Binder mutations against a formaldehyde-activating enzyme domain-containing protein

The target was a formaldehyde-activating enzyme domain-containing protein from the Terrabacteria group.

Target sequence: MDGRIGEAWSGTVPDGSHINLVMARRGSPTAASIVGALASPRPGHVPFLAVVEPGVLVRPITLVVNKVTLGHEPLDSITWGAAQLGISQGVLDAVADSLIDPAEAGALVLLVAVWVDPGATDETAVRKANRAATRAAIEDALTDRDANYVRGIAGRREHANNGYYKGE

Starting minibinder sequence: MDEFEEVLDFLDEYQVVTLPSGNGKNLGVSAKEEFTEEDYKKAEKVFKILKNAFKESYGDNTSSEFSKDDLDIKISLFDKDGNVVAEYKQVVR

In silico complex, binder last:
């Protein structure tokens, strides 16, 4: 497995979040790129490793990058606190639900790109949203996207929508 | 590739966290007992790997939009009492 990509939304305005996720096996080029991102901070976008508690990294090892530029409260604390905790719980939910075999967790790495609503104020809601979105993104990443899948979504192209598009 | 595997091995072997410190990348490594000479060598090796990856991402130049204190790569080793006993640091140039 070189890399699998998933995404999911969860939660309601203003406490919703979106997850883009990359899953890769250690030793792959994609895993190397994930680890290399640890060395690629930008102002307001400093990658961090998700923990269960201080000193205990989530397994699979999960590198988190924030989409919304940080630098102001309460978003900083909500992202580092509530969103990180939710992501950690979501990864471990996937292990507990056998989407990720516990025996294989040490052989995988995850990259999670998180969008936390800049208007968020409810830490519990943000945690729950990130938990749900992370588990769903992992499940999405594990979806087979074979030729039938591709033909199916191509057949829906006349009804494509993204929620931001207001045209006809 | 082999070198990033050494970073992952380090994350498996040591109690590591990323410290949210504004613009910098800080890895905190905590001791259960005293660090040995081998532990310091491993931390320095991981630091060199991350430093080289950092240089490849930004080259030998810094962006004119960053001050020299805005981005750095750092690994800090903490003893069991929370004191910093070693620190490996490179500021973005």
């Amino acid at each position: 497995m070189d890399g699998r990509i998933g995404e999911a939304w969860s939660g309601t305005v203003p406490d919703g979040s979106h997850i883009n996720l990359v899953m890769a096996r250690r030793g792959s080029p994609t895993a190397a790129s994930i680890v290399g991102a640890l060395a690629s901070p930008r102002p307001g976008h400093v990658p961090f490793l998700a923990v269960v508690e201080p000193g205990v990294l989530v397994r699979p090892i999960t590198l988190v990058v924030n989409k919304v530029t940080l630098g102001h409260e309460p978003l900083d604390s909500i992202t580092w606190g509530a969103a990180q905790l939710g992501i950690s719980q979501g990864v471990l939910d996937a292990v507990a639900d056998s989407l990720i075999d516990p025996a294989e967790a040490g052989a995988l790495v995850l990259l999670v790109a998180v969008w936390v609503d800049p208007g968020a104020t409810d830490e519990t809601a943000v945690r729950k949203a990130n938990r749900a979105a992370t588990r769903a993104a992992i499940e999405d990443a594990l979806t087979d996207r074979d030729a039938n899948y591709v033909r199916g979504i191509a057949g829906r192209r006349e009804h494509a929508n993204n929620g931001y598009y207001k045209g006809e | 590739m082999d070198e990033f595997e050494e970073v992952l091995d380090f994350l498996d072997e040591y109690q590591v966290v990323t410290l949210p410190s504004g613009n910098g990348k800080n890895l905190g490594v905590s001791a259960k007992e005293e660090f040995t000479e081998e532990d310091y060598k491993k931390a320095e090796k991981v630091f060199k790997i991350l430093k080289n990856a950092f240089k490849e991402s930004y080259g030998d130049n810094t962006s004119s939009e960053f001050s020299k204190d805005d981005l750095d790569i750092k690994i800090s080793l903490f003893d069991k009492d929370g004191n910093v006993v070693a620190e490996y640091k490179q500021v973005v140039r």

All structures and binding changes came from computational assessment of predicted interfaces, not from measurement.

The first candidate carried L11E and N23H. Binder Leu11, in the first helix, lay against target Leu49, Leu57 and Ile61, while loop residue Asn23 touched target Pro43. The result was predicted to be a far looser binder than its parent, the starting design. It could not be placed reliably on the target, plausibly because burying a carboxylate among hydrocarbon side chains is costly.

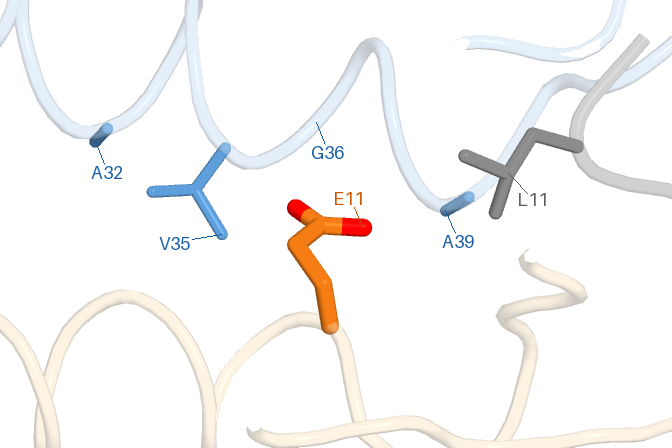
L11E with target Ala32, Val35 and Ala39, the old binder overlaid on the new pose (old side chain gray, new orange, target blue). Here and below, any dashes link polar atoms that lie close in one sampled model; the description keeps to bonds found in a majority of the models.

The next candidate combined V17Q and S57K. Binder Val17, in the first strand, grazed target Val51, Pro54 and Gly55; Ser57, in the second helix, hydrogen-bonded to target Ser40. With both mutations, the modelled complex was more stable, and this became the parent. Gln17 rested on target Pro54, and both it and binder Val16 hydrogen-bonded to the backbone of target Gly55, perhaps securing the strand. Lys57 lay against target Ser40.

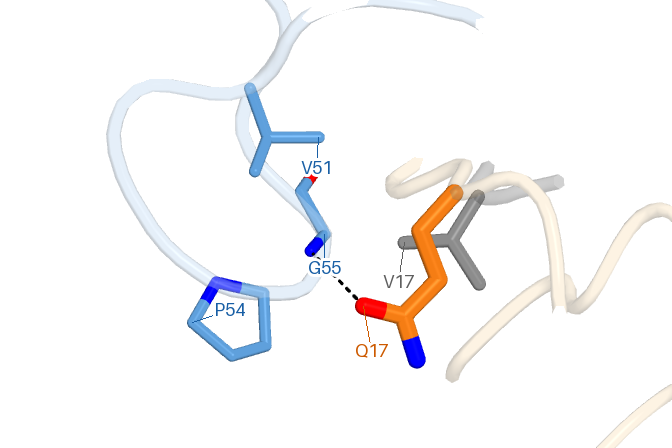
V17Q with target Val51, Pro54 and Gly55.

D12E and Q15N altered binder Asp12, salt-bridged to target Arg26 and Arg59, and loop residue Gln15, which touched target Gly55. Given these mutations, the candidate was expected to fall short of the parent. Glu12 kept both bridges and Asn15 added hydrogen bonds, but binder Leu8 lost target Val109. The extra polar contacts may not have repaid the cost of shedding water.

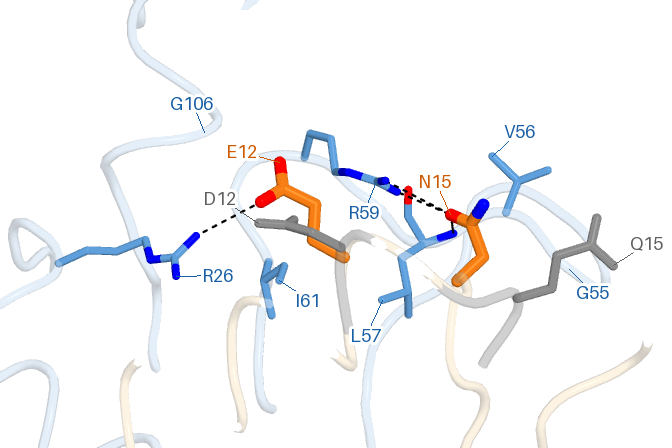
D12E and Q15N with target Arg26, Gly55, Leu57 and Arg59.

F4V and K25I changed binder Phe4, which covered target helix residues Ala32, Val35 and Gly36, and second-strand Lys25, which met target Leu38. All told, this candidate was predicted to bind more strongly, and it became the parent. Val4 gave up only the glycine contact, while Ile25 added target Pro41 and Pro47. Isoleucine may have suited that nonpolar patch better than lysine, although neither mutation was tested alone.

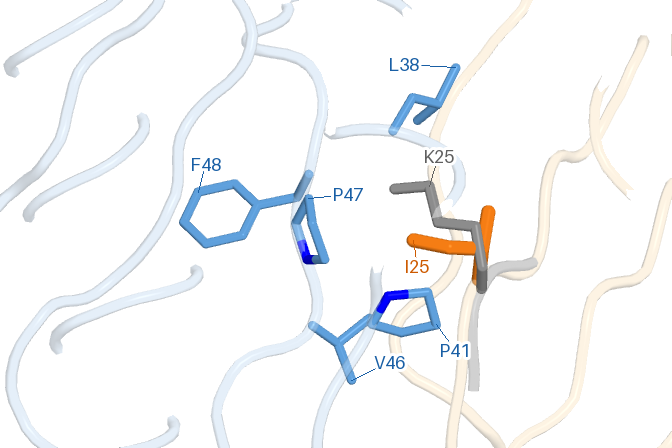
K25I with target Leu38, Pro41 and Pro47.

Next evaluated were V4F and G22H. Binder Val4 touched target Ala32 and Val35; loop residue Gly22 had no steady partner. The resulting binder was computed to be about as tight as the parent, which was retained. Phe4 regained target Gly36, and His22 reached target Leu70 and Trp80 and hydrogen-bonded to Asp76. Binder Thr18 lost target Trp80, so gains and losses may have cancelled.

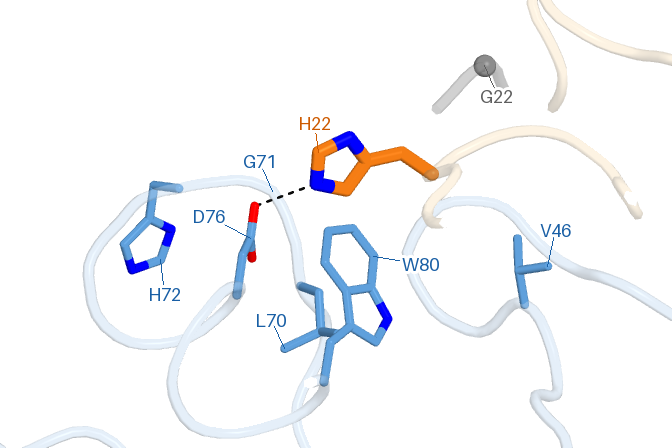
G22H with target Leu70, Asp76 and Trp80, the old binder overlaid on the new pose.

L11H and L50E replaced binder Leu11, seated against target Leu49, Leu57 and Ile61, and second-helix Leu50, which brushed target Leu38 and Ala39. With these substitutions, the complex was predicted to be far less stable. No dependable binding arrangement emerged. A polar group at position 11 was again a likely cause, though the new glutamate could have contributed.

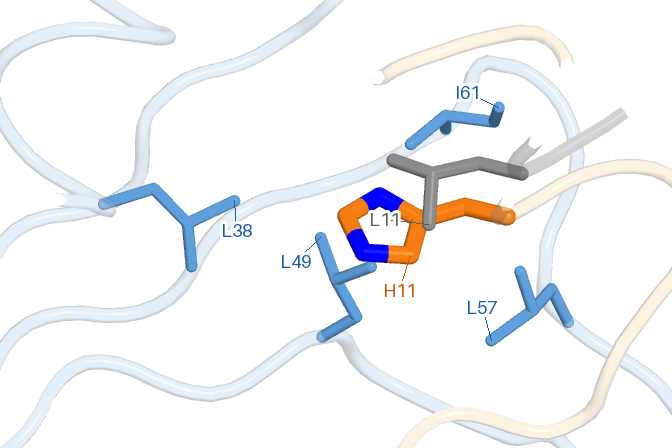
L11H with target Leu38, Leu49, Leu57 and Ile61.

G24E and D72N involved two binder strand residues: Gly24 skimmed target Pro41 and Val46, and Asp72 made no lasting contact. The candidate was expected to roughly equal the parent and was not kept. Glu24 only grazed target Val46 and Asn72 remained free, so both probably lay too far out to matter.

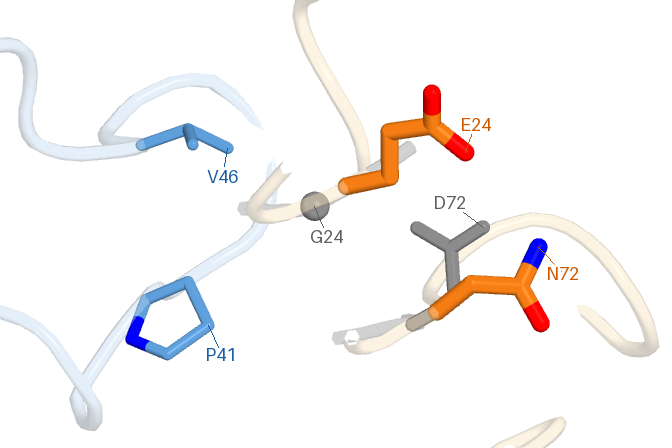
G24E and D72N with target Pro41 and Val46.

Q15H and L71F changed binder Gln15, against target Gly55, and third-strand Leu71, against target Pro41. Overall, modelled binding hardly differed, and the parent stood. His15 preserved its contact whereas Phe71 had no steady partner, suggesting that the leucine contact was dispensable.

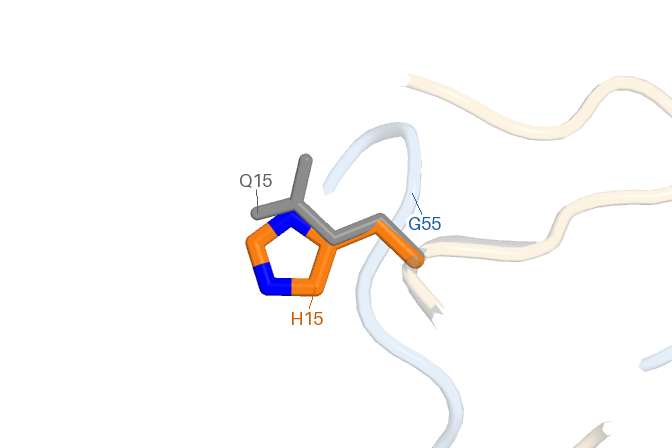
Q15H with target Gly55.

F54V and K57H both fell in the binder's second helix, where Phe54 touched target Pro41 and Lys57 hydrogen-bonded to target Ser40. The resulting binder was predicted to be about as tight as the parent, which stayed. Val54 met target Ala39 instead, and His57 scarcely reached target Ser40. A new contact between binder Phe66 and target Arg42 may have compensated.

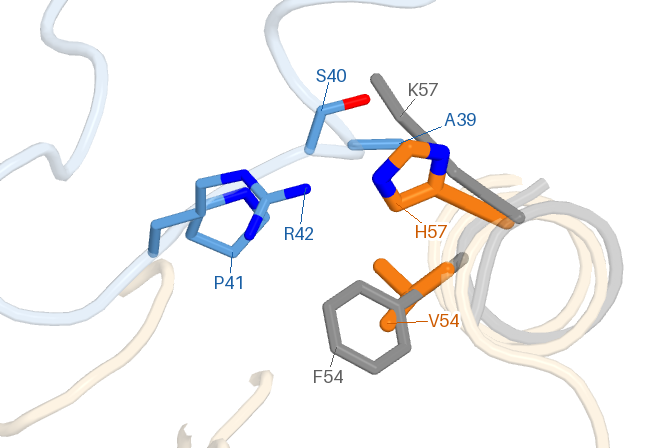
F54V and K57H with target Ala39, Ser40, Pro41 and Arg42.

V7M and L11V altered binder Val7, resting on target Val35, and Leu11, on target Leu49, Leu57 and Ile61. Once the binder acquired them, the computed complex was less stable. Met7 kept its partner, but Val11 no longer reached target Leu49, and binder Asp12 lost a backbone hydrogen bond to target Arg59. Valine, though hydrophobic, was probably too short.

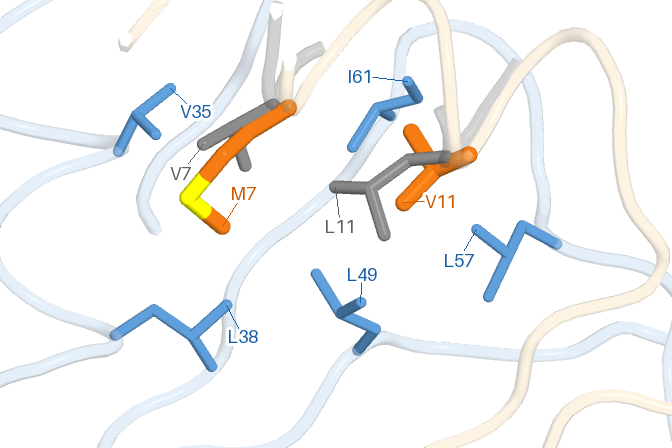
V7M and L11V with target Val35, Leu49, Leu57 and Ile61.

I25V and F54Y changed binder Ile25, against target Leu38, Pro41 and Pro47, and Phe54, also against target Pro41. Given this pair, the candidate was expected to roughly match the parent and was set aside. Val25 lost target Leu38, Tyr54 kept its contact, and binder Ile73 gained target Ala39 and Pro41, apparently an even exchange.

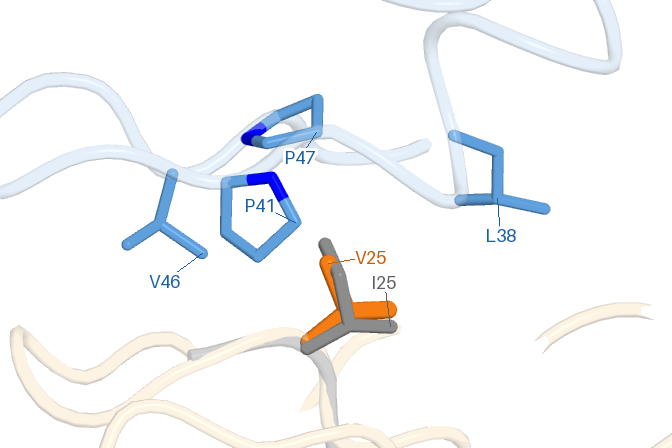
I25V with target Leu38, Pro41 and Pro47.

L8I and P20W replaced binder Leu8, among target Arg26, Val35 and Val109, and loop residue Pro20, on target Trp80. On balance, predicted binding was much the same, and the parent remained. Ile8 kept the same partners, while Trp20 added target Asp76 and Ser77, polar residues that perhaps offered an aromatic ring little reward.

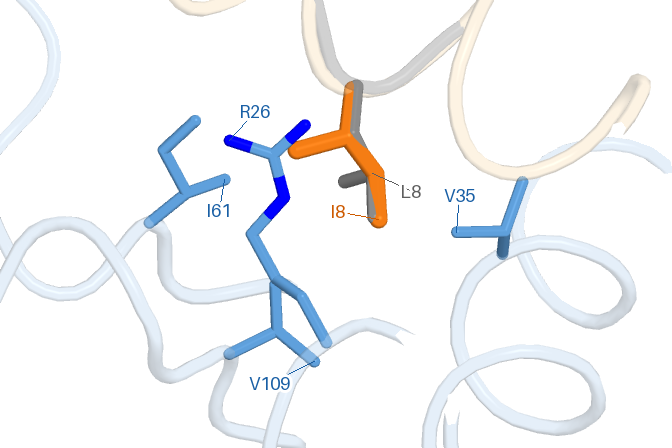
L8I with target Arg26, Val35 and Val109.

G22H and D72F were evaluated together, at binder positions that both lacked steady target contacts. The result was a tighter predicted binder and became the parent. His22 nestled against target Leu70, Gly71, Asp76 and Trp80, hydrogen-bonding to Asp76 and, backbone to backbone, to Gly44. Phe72 merely brushed target Pro41. Loop anchoring may have helped, but G22H had brought no net gain alongside V4F, so histidine alone could not be credited.

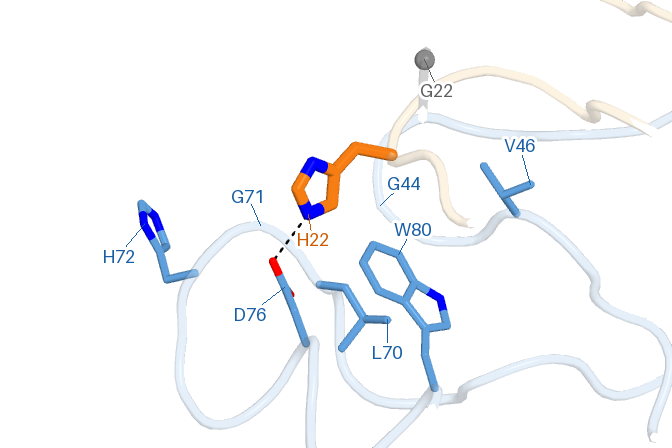
G22H with target Gly44, Leu70, Asp76 and Trp80, the old binder overlaid on the new pose.

H22I and L27R changed that histidine, bonded to target Gly44 and Asp76, and the binder's second-strand Leu27, on target Leu38. With both in place, the modelled complex was far less stable. Neither new residue held a steady contact, the binder shifted, and its Leu11 lost target Leu57. Lost hydrogen bonds and a charge beside a nonpolar patch were both plausible causes.

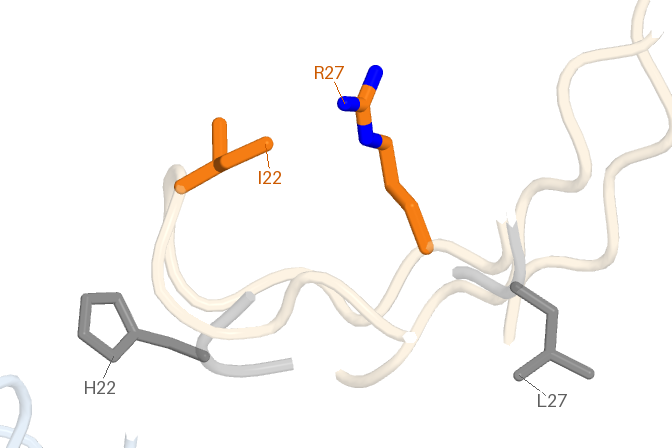
H22I and L27R, the old binder overlaid on the new pose.

L8Y and I25E altered binder Leu8, touching target Arg26, Val35 and Val109, and Ile25, touching target Leu38, Pro41, Val46 and Pro47. The candidate was expected to bind about as well as the parent and was not adopted. Tyr8 added a hydrogen bond to the backbone of target Ala31, possibly offsetting lost contacts with target Pro47 and Leu49. Glu25 kept its other partners, perhaps through its methylene groups.

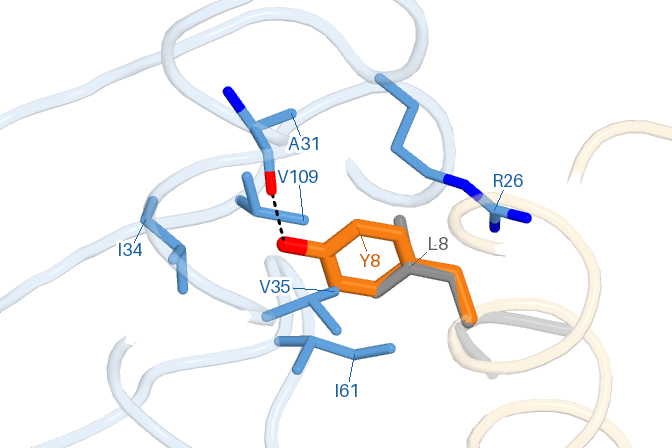
L8Y with target Arg26, Ala31, Val35 and Val109.

The best design carried F4V, V17Q, G22H, K25I, S57K and D72F, and was predicted to bind far better than the start.

Final sequence: MDEVEEVLDFLDEYQVQTLPSHNGINLGVSAKEEFTEEDYKKAEKVFKILKNAFKEKYGDNTSSEFSKDDLFIKISLFDKDGNVVAEYKQVVR

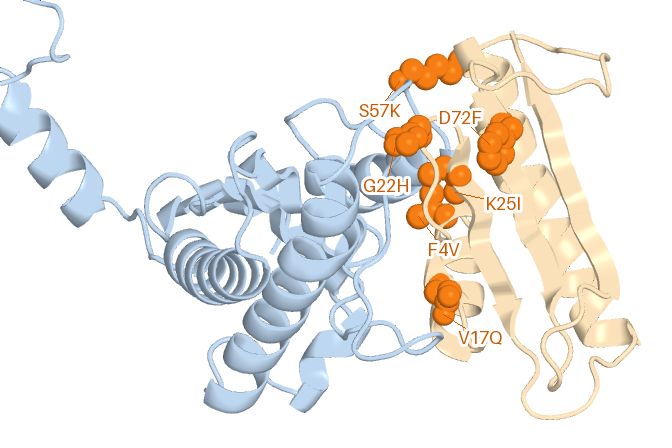
The final complex, target pale blue and binder pale orange, with side chains that differ from the start as orange spheres.

The predictions favored a first helix with leucine at position 11 against target Leu49, Leu57 and Ile61, nonpolar or aromatic groups at 4, 7 and 8 around target Val35, and acids at 5, 9 and 12 facing target Arg26, with Asp12 also bridging to target Arg59. They also favored designs in which binder residues 16 to 18 hydrogen-bonded to the target backbone at Gly55 and Leu49, histidine at 22 reached target Asp76 and Trp80, and aliphatic groups at 25 and 27 covered target Leu38.

Binder positions 8, 20, 25, 54 and 71 tolerated substitution, although mutations always came in pairs, leaving individual effects uncertain. The predictions disfavored candidates with polar or shorter residues at 11, D12E together with Q15N, and H22I together with L27R.